A helical minibinder against UPF0235 protein E3J90_06035

A lysine stands beside two phenylalanines on the strands of UPF0235 protein E3J90_06035, from a Candidatus Lokiarchaeota archaeon, placing a positive charge next to a nonpolar patch. A 94-residue minibinder faces this surface with its first and fourth helices.

Target sequence: MVFFEDSSERTIFLKIRVKTNSKVQKISFNQLTDTWISINVKSKPVKNKANKELIKLLSKKLNIATNQIQIIAGPKNASKTIQIRFYQDISKSKILEKLAN

Starting binder: SNPDDDLPPAQRAIDIISYIKFLELQLRQSGIVSDSKVDELRESRKAFKKKPSPKTKKKTRKVLKKLLKIVKKSKGPIAASIQEDIRELLDYLA

Structure prediction before any mutation:
Amino acid sequence: MVFFEDSSERTIFLKIRVKTNSKVQKISFNQLTDTWISINVKSKPVKNKANKELIKLLSKKLNIATNQIQIIAGPKNASKTIQIRFYQDISKSKILEKLAN
Amino acid sequence: SNPDDDLPPAQRAIDIISYIKFLELQLRQSGIVSDSKVDELRESRKAFKKKPSPKTKKKTRKVLKKLLKIVKKSKGPIAASIQEDIRELLDYLA
């Protein structure tokens, strides 16, 4: 399970693992078998550059503002927990579709 | 401090209350512990949020330790992932 939803608060939680120094940005997961989303970022693992790129990538993929995205655990670790708050009701299938491409 | 100032303050902070809420969701969805034990965590979180103090922190830590003992008995990647989250929360609440 990579995706956790609190519909009463229009909020989702994502468990991610970040790989830095990648040639391309990539989001990969199998929601049936995985416990985290794998995200490749181009940034070097220096001074939160990877975190900034991660937030910007998720903002673009989901078409939401960056202030809706918060790293709530593991800001210095490859394994992170992300909270995303939405202004409108959530469609789980649409969110997963956007993360998949 | 350093160029980390480029990030918005909310993205740089660890929100312990939100992390406990996330643990509650994982526990309910997994079924590894009873709903009443998840409710115990929720009540300790509400008390800690309302009044952050050594007493409410210690209560929340006590509940997390009880949950960890139960979750450690379960096998599989979901249980292992929940154990990691509980241990990280206990470190943050130390």

All structures and binding outcomes here are computed predictions, and none has been measured. Each trial alters the template, meaning the best design so far, and every change is made in the binder.

At the start, helix 1 of the binder sets F22 against target F4, F13, K15 and T81. Binder S18 and Y19 rest on target I72 and A73 respectively, while binder Q29 reaches target M1 and F4. From helix 4, S81 makes a hydrogen bond and D85 a salt bridge to the target lysine, K15.

The first trial is D15A+D85G, which the model says likely diminishes binding. In helix 1, D15 only grazes target Q70 and I72, whereas alanine settles against I72. In helix 4, glycine gives up the salt bridge to target K15. The binder shifts, and its Y19 gains contact with target T81. The lost charge pair is a plausible cause, though this trial cannot separate the two changes.

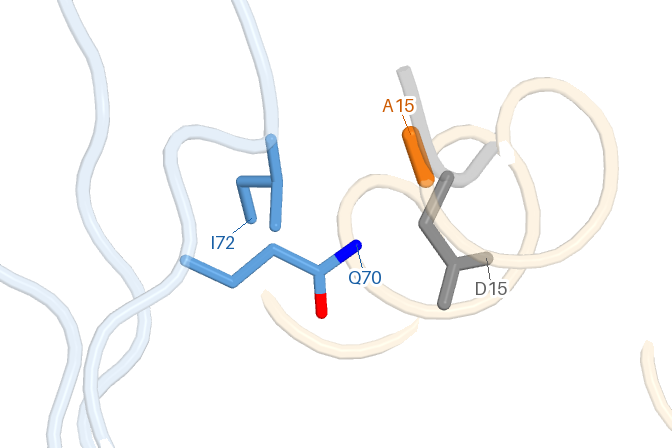
D15A near target Q70 and I72, with the old side chain in gray, the new one in orange and target residues in blue. These views use one predicted model apiece and draw its polar contacts as dashes; a bond that most other predictions lack is treated as absent in the text.

The binder carrying A10R+I78F is predicted to roughly match the template. In helix 1, A10 has no lasting contact, while R10 forms hydrogen bonds with target N67 and Q70 but lies near target R85. In helix 4, F78 trades a light touch on target T35 for packing against M1 and F4, and binder I14 also meets target A73. Repulsion between the arginines may offset the added contacts. Neither change is kept.

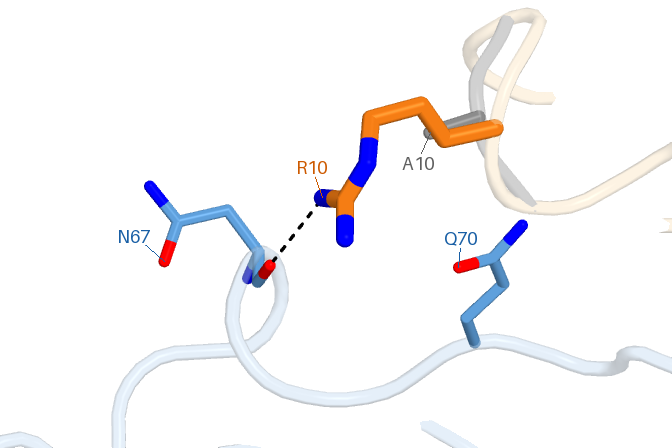
A10R beside target N67 and Q70.

With Y19E, the binder's predicted affinity falls. The helix 1 tyrosine lies against target A73, and with glutamate the model finds no reliable placement for the binder. A carboxylate is probably a poor substitute for a ring over this small nonpolar side chain, and tyrosine stays.

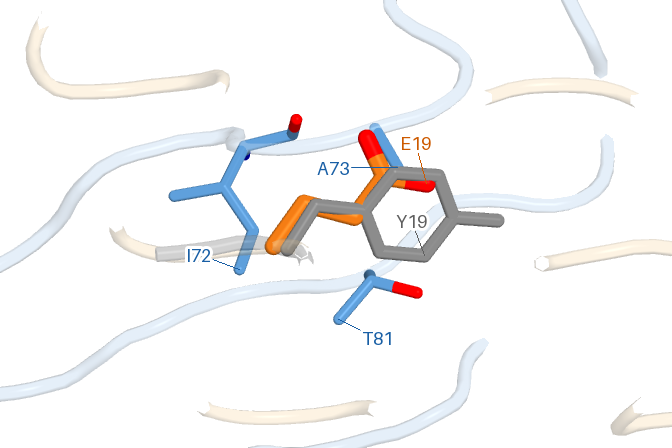
Y19E with target I72, A73 and T81.

D4E, modelled against the target, is a probable wash. This loop aspartate just brushes target N48, and the longer glutamate holds no steady contact. The charge is unchanged and little packing is at stake, so the position appears peripheral. The starting design remains the template.

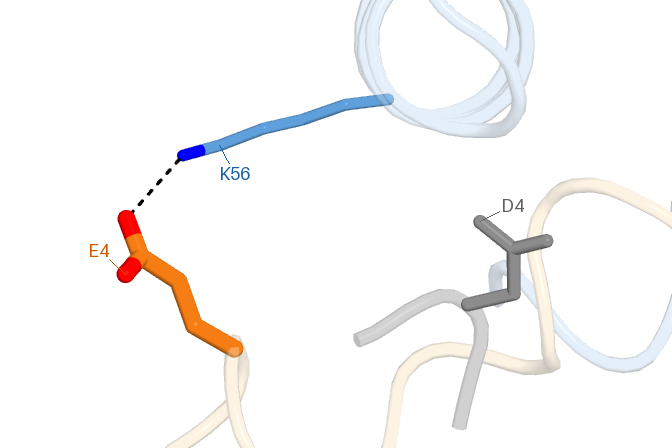
D4E with target K56, the old binder laid onto the new pose.

Introducing D15N raises the binder's predicted affinity. Where aspartate skims target Q70 and I72, asparagine packs against I72, and the pose shifts. The two side chains are nearly the same size, which suggests that a neutral amide is easier than a charge to shelter from water beside isoleucine. This variant becomes the template.

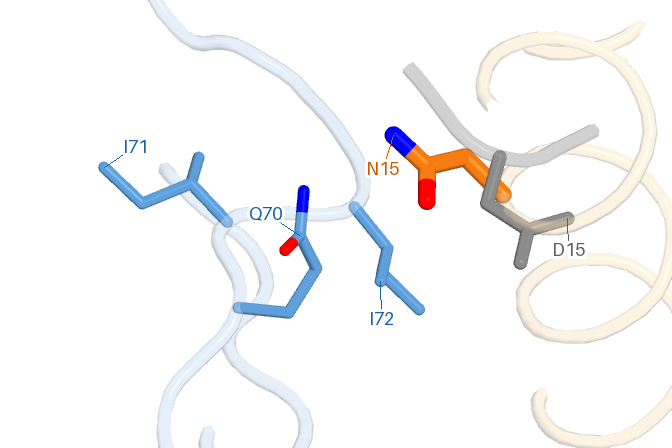
D15N beside target Q70, I71 and I72.

For E88Q, the computed verdict is a gain. The helix 4 glutamate has glancing contacts with target A73, G74 and N77, and glutamine retains only the one with N77. The contacts do not explain the improvement, although shedding a charge at the rim of the interface may help. E88Q joins D15N in the template.

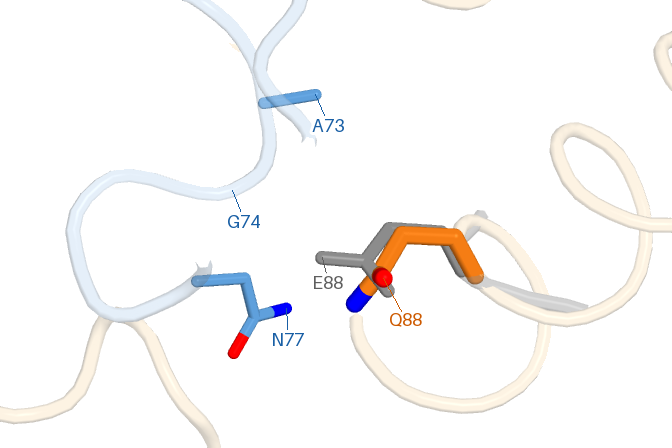
E88Q near target A73, G74 and N77.

According to the model, I78L likely has little effect on binding. Isoleucine in helix 4 grazes target M1, and leucine grazes F4 and T35 instead. One loosely engaged nonpolar side chain seems as good as the other, and the template keeps I78.

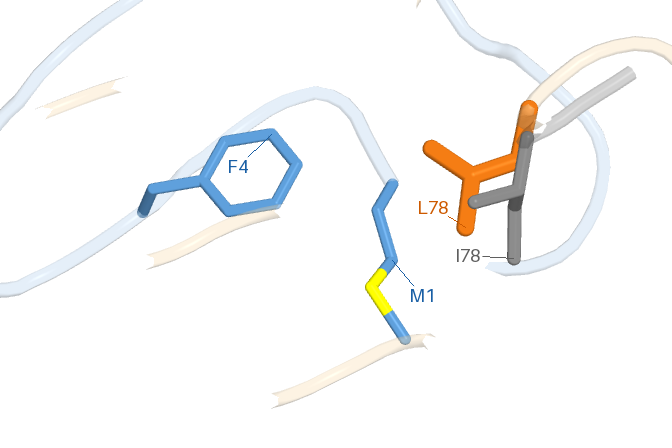
I78L near target M1 and F4.

The binder carrying D85A is predicted to underperform the template by a wide margin. Alanine cannot form the salt bridge to target K15 and finds no other steady partner. Binder Y19 gains packing against target I72 and T81, but this apparently falls well short of replacing the charge pair. Aspartate is retained.

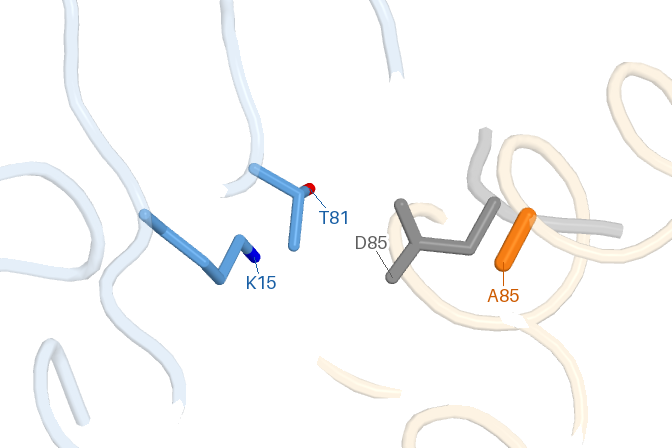
D85A with target K15 and T81.

When the binder is modified through P3A+Q29Y, its expected affinity rises. In the loop, alanine brushes target P75 and K76 as proline does. In helix 1, Q29 has only slight contact with target M1 and F4 in this template, and tyrosine packs against both. Binder Y19 and L25 gain packing on target T81 and F4 respectively, and binder K21 pairs with target D6, while binder N15 loses a hydrogen bond to target Q70. An aromatic ring suits methionine and phenylalanine neighbors, but neither change is tested alone. Both enter the template.

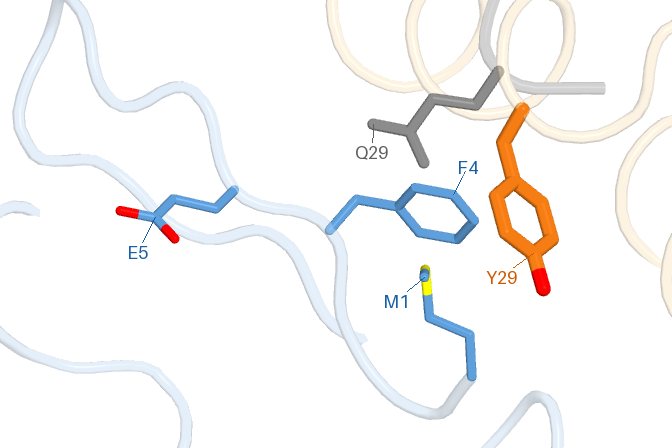
Q29Y beside target M1, F4 and E5.

D85Y on this target is a large predicted impairment. The template's aspartate pairs with target K15, whereas the tyrosine variant yields no trustworthy pose from which to read contacts. Loss of the charge is the likely cause, as with alanine, and the added bulk may contribute. The change is dropped.

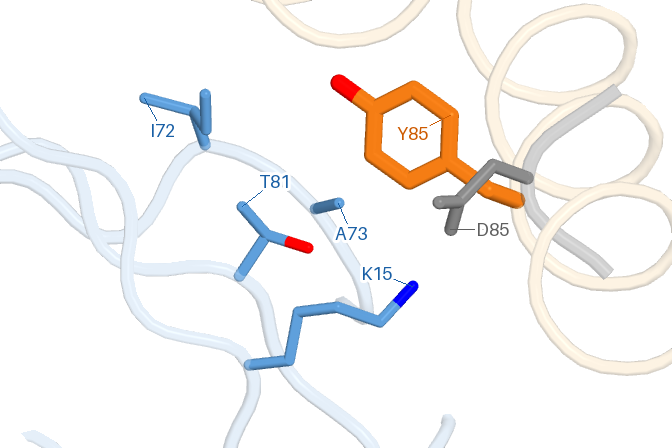
D85Y with target K15, I72, A73 and T81.

Introducing Y19S sharply lowers predicted affinity. Tyrosine spans target A73 and T81, while serine scarcely reaches I72 and A73. Serine keeps a hydroxyl but lacks the ring, so this result and Y19E together suggest that the position needs a broad packing surface. Y19 stays.

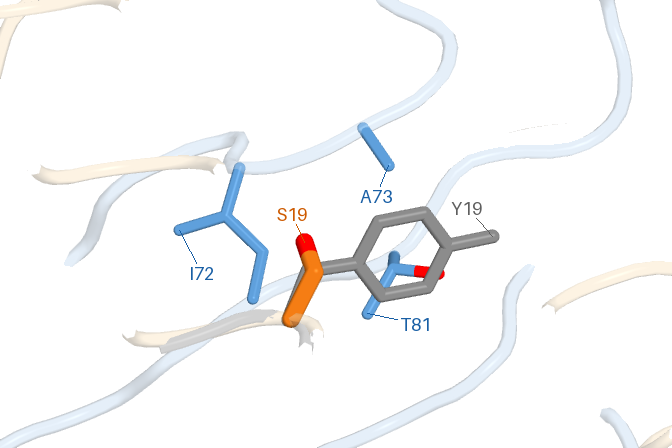
Y19S with target I72, A73 and T81.

The computed verdict on Y29E is a loss. Glutamate makes only faint contact with target M1 and F4, where tyrosine lies snugly, and binder E84 loses its salt bridge to target K15. A charged side chain probably covers this nonpolar patch poorly, and the template is unchanged.

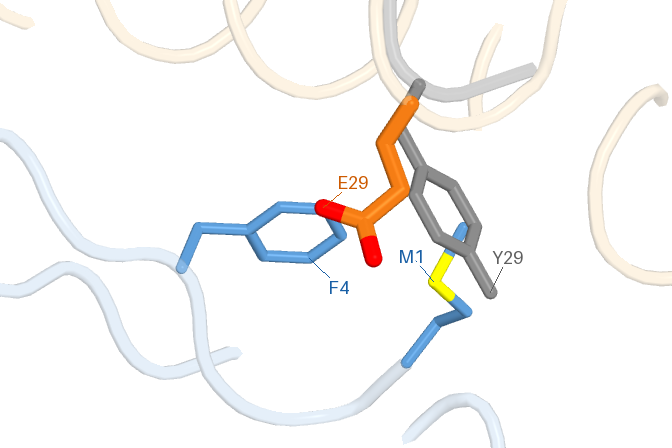
Y29E beside target M1 and F4.

From what the model says, N15W likely weakens binding. Both side chains pack against target I72, so the contacts offer no clear explanation. The large indole may fit less comfortably than a compact amide, and asparagine is kept.

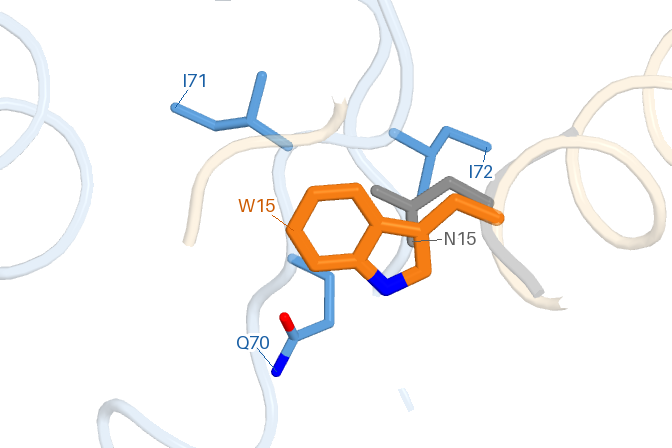
N15W beside target Q70, I71 and I72.

The binder carrying S18D about equals the template in predicted binding. The helix 1 serine rests on target I72 and hydrogen bonds to Q83. Aspartate keeps a hydrogen bond to Q83 and moves its packing onto that residue. The exchange appears even, perhaps because the carboxylate has a polar partner, and it is not carried forward.

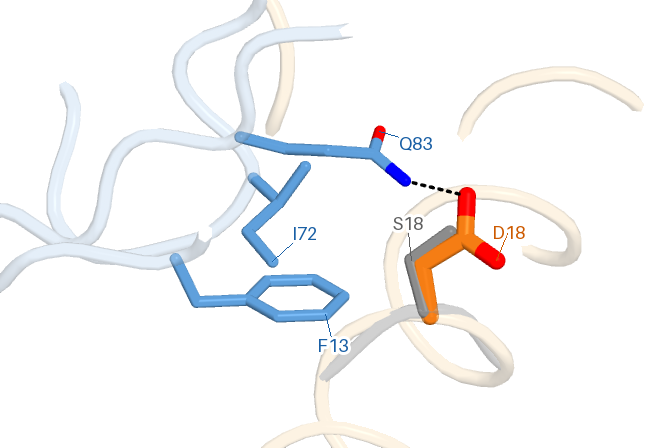
S18D with target F13, I72 and Q83.

With Y29F+P77Y, the binder's modelled affinity falls. Phenylalanine still lies against target F4 but no longer against M1. In helix 4, tyrosine replaces proline's marginal contact with target T35 by an equally marginal one with T33. Either the reduced coverage of M1 or the replacement of proline could be responsible, and both changes are set aside.

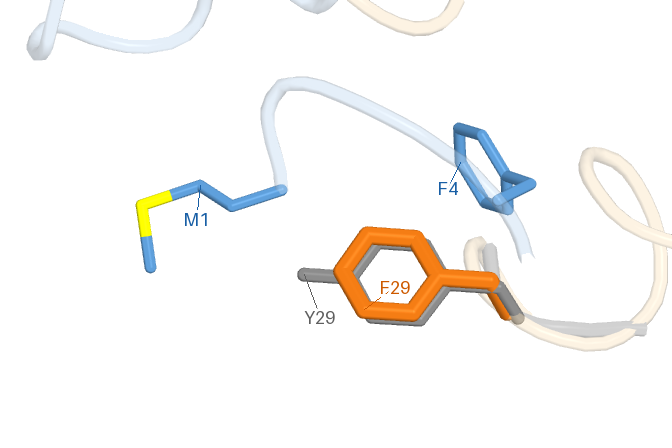
Y29F beside target M1 and F4.

D85G, modelled on its own, is a probable impairment. The salt bridge to target K15 disappears, as do the hydrogen bonds from binder S81 to that lysine. New packing of binder K21 on target F13 and binder P77 on target T35 does not make up the difference. Glycine, alanine and tyrosine all fare worse than aspartate here, which points to the missing charge as their shared defect.

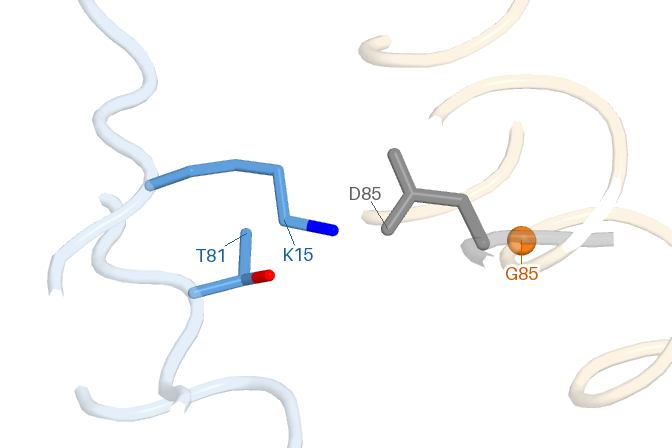
D85G with target K15 and T81.

The best design of the series carries P3A+D15N+Q29Y+E88Q. It is predicted to bind far better than the start, and its interface is modelled with confidence.

Final binder: SNADDDLPPAQRAINIISYIKFLELQLRYSGIVSDSKVDELRESRKAFKKKPSPKTKKKTRKVLKKLLKIVKKSKGPIAASIQEDIRQLLDYLA

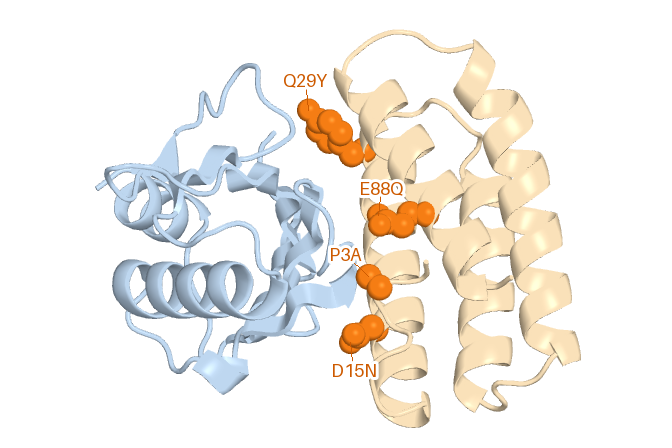
The whole final complex, with the target in pale blue, the binder in pale orange and the side chains that differ from the start as orange spheres.

The predictions favor a binder that surrounds target K15 with polar partners and covers the neighboring surface with rings. On helix 4, this means aspartate at 85, supported by S81 and E84. On helix 1, it means tyrosine at 19 over target A73 and T81, and tyrosine at 29 over target M1 and F4. Between them, binder F22 and L25 cover target F4 and F13, though no trial varies them. Also untested are the contacts of binder Y92 with target A73 and G74, and the salt bridges from binder K21 to target D6 and from binder D6 to target K47.

Neutral amides are favored over acids at binder positions 15 and 88, while positions 4, 18 and 78 tolerate the substitutions tried without benefit. The predictions disfavor removing the acid at 85, replacing the ring at 19 with a small or acidic side chain, and placing glutamate at 29 or tryptophan at 15.